Mutating a nanobody against an AbiEii/AbiGii family nucleotidyl transferase

The target was a nucleotidyl transferase AbiEii/AbiGii toxin family protein from Eurotiomycetidae, possibly a single domain of it. The site was a largely helical surface where hydrophobic side chains sat among charged ones, many of them acidic.

Target sequence: MASPEKKSYLDKRDFEQGLKALDEEMGKNEMIAAFAPIRMITAGGFLAVMYLQSRSSTGDLDYLLEPEWAKDPDIQRPLKEAIFRTGERLFFDTEWANEDVALFVTSSTREELFRKAEEQNIVLFKGENLVLLAAPMEWAVERKIRRIYAVDRGRKAEFDMNDCLAMLKCLRERQDGPLDREYIRTLNVNSFDVLPDHQIMDLIATAYRDKYNEEIFR

Starting nanobody: QVQLVESGGSLVQPGGSLRLSCAASGRGYRTTHIGWFRQAPGKEREFVAAIRLDDGKMNYADSAKGRFTLSRDNTKNTVYLQMNSLKPDDTAVYYCAALAVDTELSYPRYKLYWGQGTQVTVSS

All structures and binding effects were computed with a model, and none was measured. Residues are numbered sequentially along each chain, without an antibody numbering scheme.

At the start, the nanobody gathered His33, Phe37, Ala50 and Leu99 around target Phe35, while its framework residues Glu44 and Lys65 formed salt bridges with target Arg77 and Glu30, respectively. CDR3 also reached target Arg39, Trp69 and the helix bearing Glu111, Arg115 and Glu118. Each round was built on and compared with the best design so far, called the reference.

1. Tyr110Asp, in CDR3, made the nanobody less likely to bind, by the model. The tyrosine had rested against target Arg39. An aspartate could in principle pair with that arginine, but the variant could not be placed reliably on the target, so its contacts were unknown. Possibly a broad ring suited the arginine better than a short acid did. Tyr110 stayed.

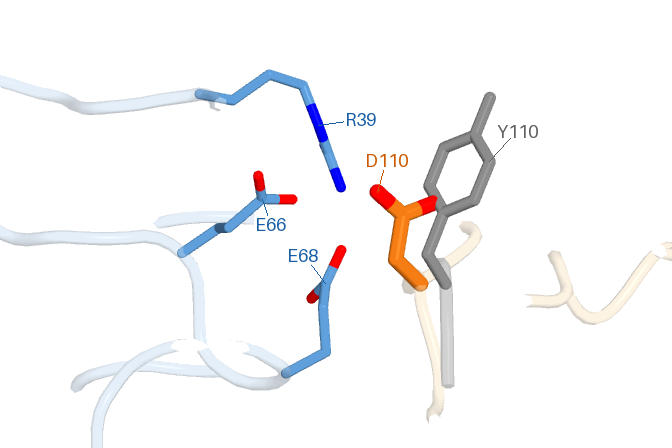
Tyr110Asp overlaid on the reference pose near target Arg39, Glu66 and Glu68, with the old side chain in gray, the new one in orange and target residues in blue. In every panel, a dashed line is a polar contact in that particular model; a bond that most other predictions lack is treated as absent in the text.

2. With Asn59Leu/Tyr107Arg, the model judged binding much less likely. Asn59 in CDR2 had hydrogen-bonded to target Glu30 and lain against Ala33 and Ala34, while Tyr107 in CDR3 had leaned on target Arg115 and Glu118. No dependable complex emerged. A leucine side chain cannot make that hydrogen bond, and an arginine might be repelled by target Arg115, so either mutation could have been responsible. Both were dropped.

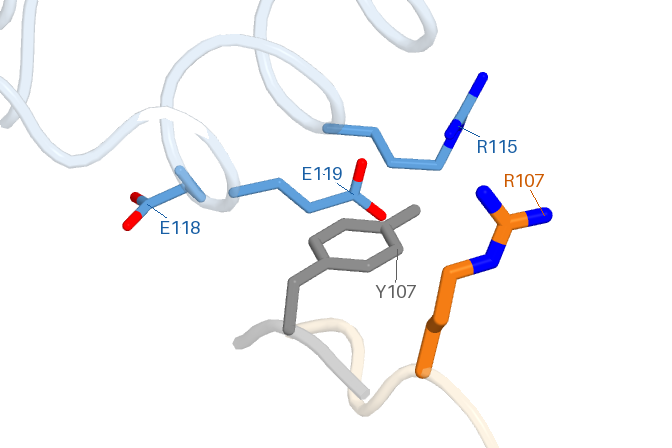
Tyr107Arg superimposed on the reference pose, with target Arg115, Glu118 and Glu119.

3. Tyr107Ala left the design far less likely to bind in the model. It cut the side chain that had met target Arg115 and Glu118 down to a methyl group, and the nanobody's placement became uncertain. As a single mutation, it suggested that the tyrosine itself mattered, perhaps by covering the aliphatic stems of those charged residues. The reference was unchanged.

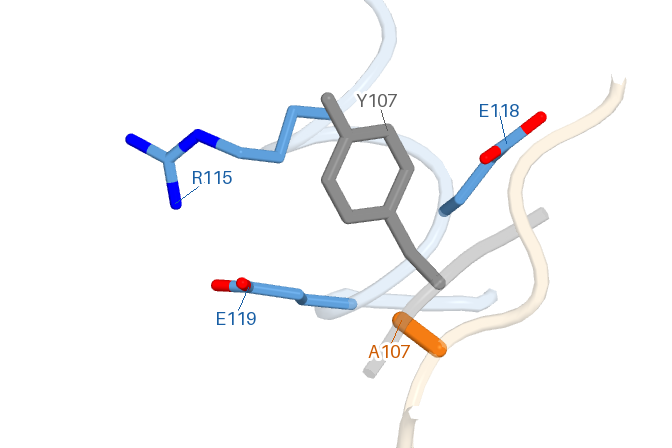
Tyr107Ala beside target Arg115, Glu118 and Glu119.

4. Pro108Asp, one position further along CDR3, lowered the modelled likelihood of binding. The proline had sat against target Glu118, and the aspartate's contacts could not be established. A reasonable inference was that a negative charge was unwelcome so close to a glutamate. The mutation was not kept.

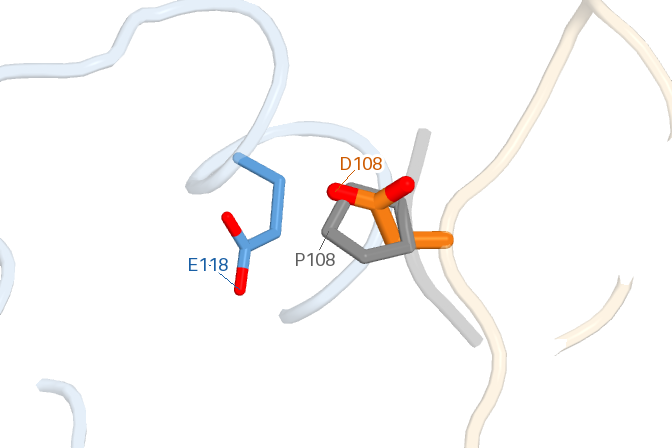
Pro108Asp laid over the reference pose, next to target Glu118.

5. After Arg52Met in CDR2, the nanobody was predicted to be much less likely to bind. Arg52 had only grazed target Ala36, and the variant had no trustworthy placement, so the contacts did not explain a loss this large. The arginine may have supported the loop or supplied useful positive charge near an acidic site. It was retained.

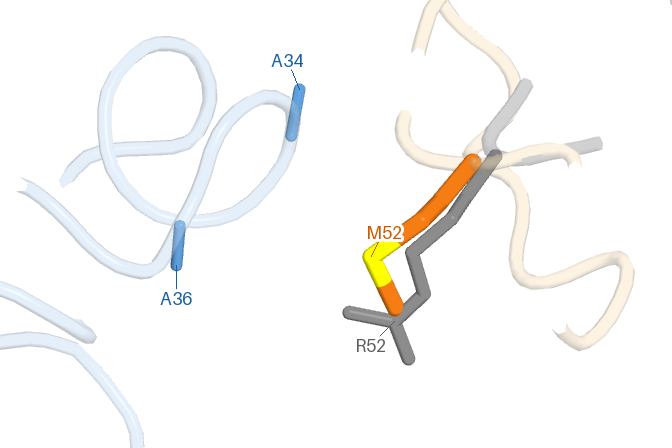
Arg52Met overlaid on the reference pose, with target Ala34 and Ala36.

6. Ser106Pro in CDR3 came out less likely to bind, according to the model. The serine had made only marginal contact with target Glu119, and the proline variant gave no reliable complex to inspect. Proline restricts the backbone and removes its amide hydrogen, which may have disturbed the loop just ahead of binder Tyr107. The starting design remained the reference.

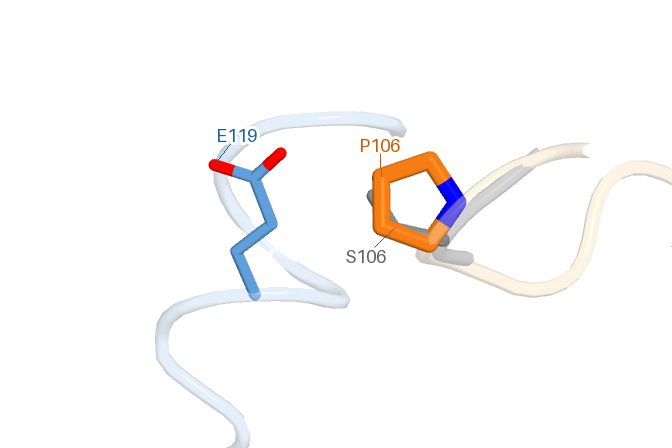
Ser106Pro shown with target Glu119.

7. For Ala50Tyr/Leu99Tyr, predicted binding became far less likely. Ala50 in CDR2 and Leu99 in CDR3 had both touched target Phe35, and the model could not settle on a position for the double mutant. Two tyrosines probably crowded the space that received the target's ring, although their separate effects were unknown. Neither was carried forward.

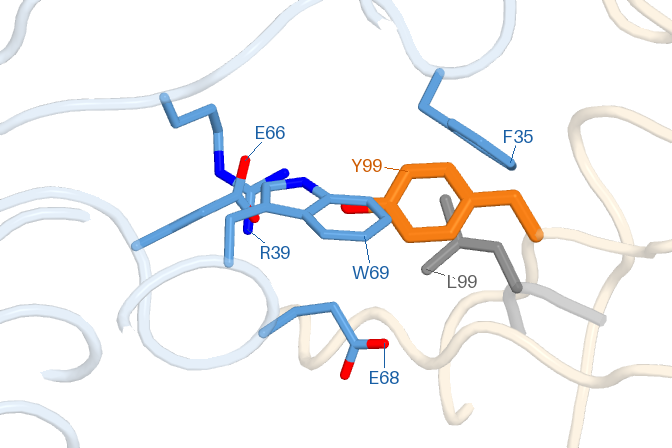
Leu99Tyr among target Phe35, Arg39, Glu66, Glu68 and Trp69.

8. Thr31Ile/Arg109Leu made the design much more likely to bind, by the model. Position 31 in CDR1 had no persistent target contact before or after. In CDR3, Arg109 had formed a salt bridge with target Glu111, whereas Leu109 nestled against target Glu111, Phe114 and Arg115. Elsewhere, binder His33 gained a hydrogen bond to the backbone of target Ala34 and binder Lys65 added close contact with target Glu30, while binder Tyr107 lost its contact with target Arg115. A nonpolar side chain may have fitted this helix face better, but Thr31Ile could have contributed indirectly. The double mutant became the reference.

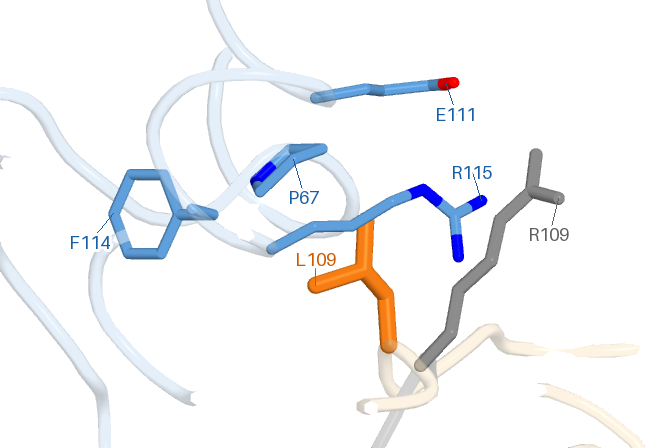
Arg109Leu with target Pro67, Glu111, Phe114 and Arg115.

9. His33Arg in CDR1 raised the predicted likelihood of binding. Like the histidine, the arginine lay against target Phe35 and hydrogen-bonded to the backbone of Ala34, but it also reached the backbone of Ala36. Its length and multiple donors plausibly suited those carbonyls. Binder Arg45 gained a salt bridge with target Asp72, and target Glu30 picked up packing from binder Asn59 and a hydrogen bond from the backbone of binder Tyr60. Binder Leu109 lost contact with target Glu111 and Phe114. Arg33 joined the reference.

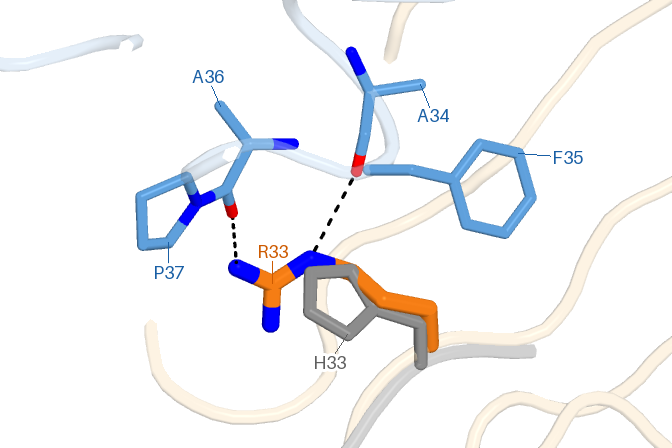
His33Arg alongside target Ala34, Phe35, Ala36 and Pro37.

10. Leu112Val in CDR3 gave a nanobody that the model found much less likely to bind. Leu112 had pressed against target Trp69 while its backbone hydrogen-bonded to target Glu68, and the valine variant could not be positioned with any certainty. Valine is shorter and branches nearer the backbone, so it may have fallen short of the tryptophan or strained the loop. Leu112 was kept.

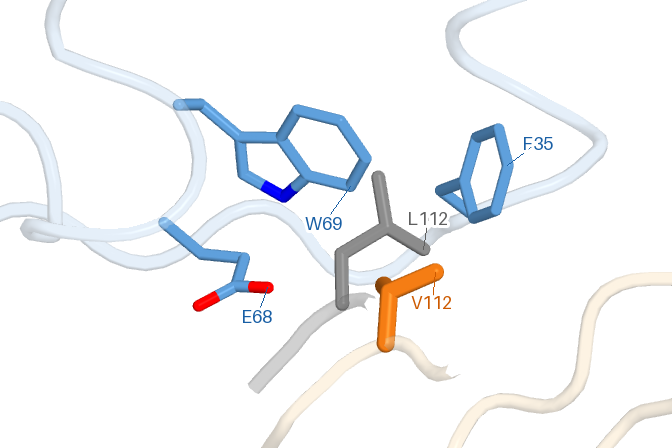
Leu112Val near target Phe35, Glu68 and Trp69.

11. With Pro108Asn, the design was more likely to bind, by the model. The proline had simply rested on target Glu118. Asparagine kept that contact, added a side-chain hydrogen bond to it, and made backbone hydrogen bonds to target Arg39 and Glu118. Binder Leu99 also gained contact with target Trp69, and binder Leu109 with target Pro67. Since aspartate had fared worse here, albeit in an earlier reference, the benefit seemed to require more than removing proline: a neutral amide can donate a hydrogen bond to glutamate, while a carboxylate repels it. This variant became the reference.

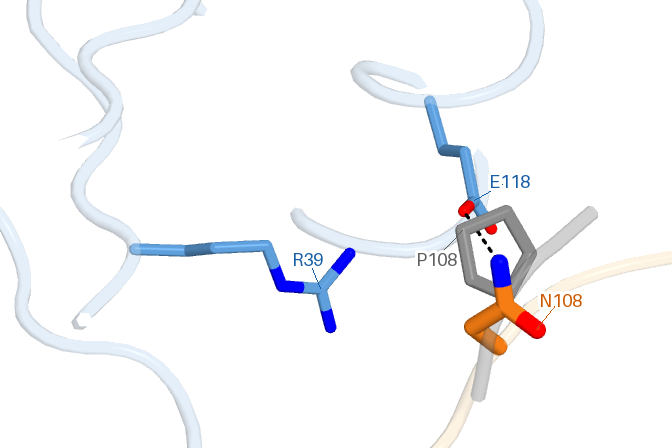
Pro108Asn with target Arg39 and Glu118.

12. Tyr110Ala/Leu112Lys reduced the computed likelihood of binding. Ala110 gave up the tyrosine's contact with target Arg39 and only brushed Glu68. Lys112 kept the backbone hydrogen bond to target Glu68, still lay against Glu68 and Trp69, and added a salt bridge with Asp72, but it lacked the leucine's contact with target Phe35. Binder Asn108 lost its side-chain hydrogen bond and packing with target Glu118, which binder Tyr107 now touched. The new salt bridge apparently did not repay these losses, though the two mutations could not be separated. Both were discarded.

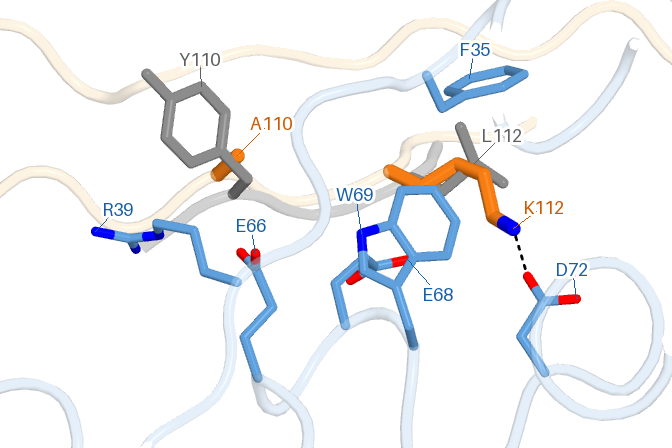
Tyr110Ala/Leu112Lys amid target Phe35, Arg39, Glu66, Glu68, Trp69 and Asp72.

13. Arg52Ser in CDR2 was far less likely to bind than the reference, in the model's assessment. The arginine had made only glancing contact with target Ala33 and Ala34, and the serine variant yielded no dependable complex. Again the contacts offered little explanation. With both a long nonpolar and a small polar replacement faring badly, arginine's charge or a structural role seemed important. Arg52 stayed.

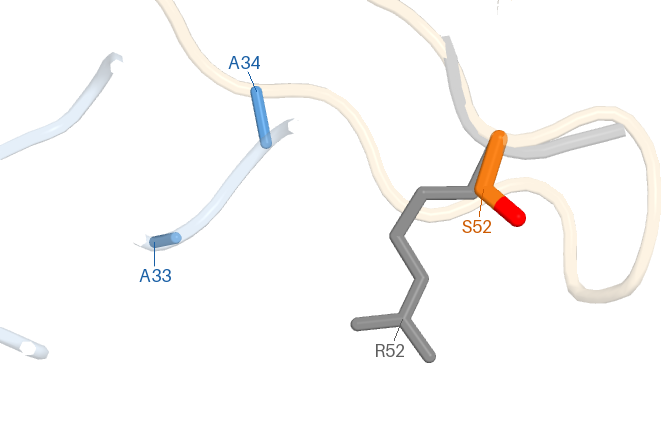
Arg52Ser superimposed on the reference pose, beside target Ala33 and Ala34.

14. Asn59Glu in CDR2 made predicted binding much less likely. Asn59 had hydrogen-bonded to target Glu30 and fitted against Ala33 and Ala34, while the glutamate's contacts could not be determined. The mutation presumably replaced a donor with a longer, negative side chain facing another acid. The leucine in round 2 also lacked a side-chain donor, although it was never tested alone. Asn59 was retained.

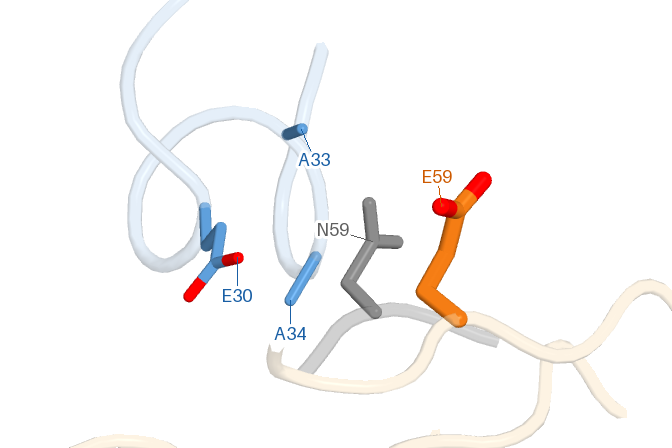
Asn59Glu with target Glu30, Ala33 and Ala34.

The best design was the one from round 11, Thr31Ile/His33Arg/Pro108Asn/Arg109Leu. By the model, it was much more likely to bind than the starting nanobody, and its interface was predicted with confidence.

Final sequence: QVQLVESGGSLVQPGGSLRLSCAASGRGYRITRIGWFRQAPGKEREFVAAIRLDDGKMNYADSAKGRFTLSRDNTKNTVYLQMNSLKPDDTAVYYCAALAVDTELSYNLYKLYWGQGTQVTVSS

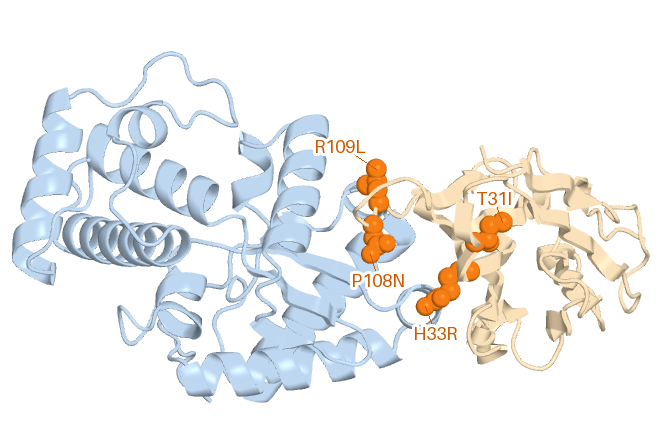
The whole final complex, with the target in pale blue, the nanobody in pale orange and side chains that differ from the start as orange spheres.

Overall, the predictions favored a close, largely nonpolar fit around target Met31, Phe35 and Trp69, supplied by binder Phe37, Phe47, Ala50, Leu99 and Leu112. Beside that core they favored hydrogen-bond donors: arginine at binder position 33 for the backbone of target Ala34 and Ala36, and asparagines at 59 and 108 for target Glu30 and Glu118. In CDR3, the preferred design had tyrosines at 107 and 110 against target Arg115 and Arg39, and a leucine at 109, introduced only together with Ile31, against target Pro67 and Glu111. Framework salt bridges, never tested by mutation, linked binder Glu44 to target Arg77, Arg45 to target Asp72 and Asp74, and Lys65 to target Glu30.

The predictions disfavored acids at binder positions 59, 108 and 110, proline at 106, alanine at 107, valine at 112, and bulky rings at 50 and 99 together. They also argued against replacing binder Arg52, however little it appeared to touch the target.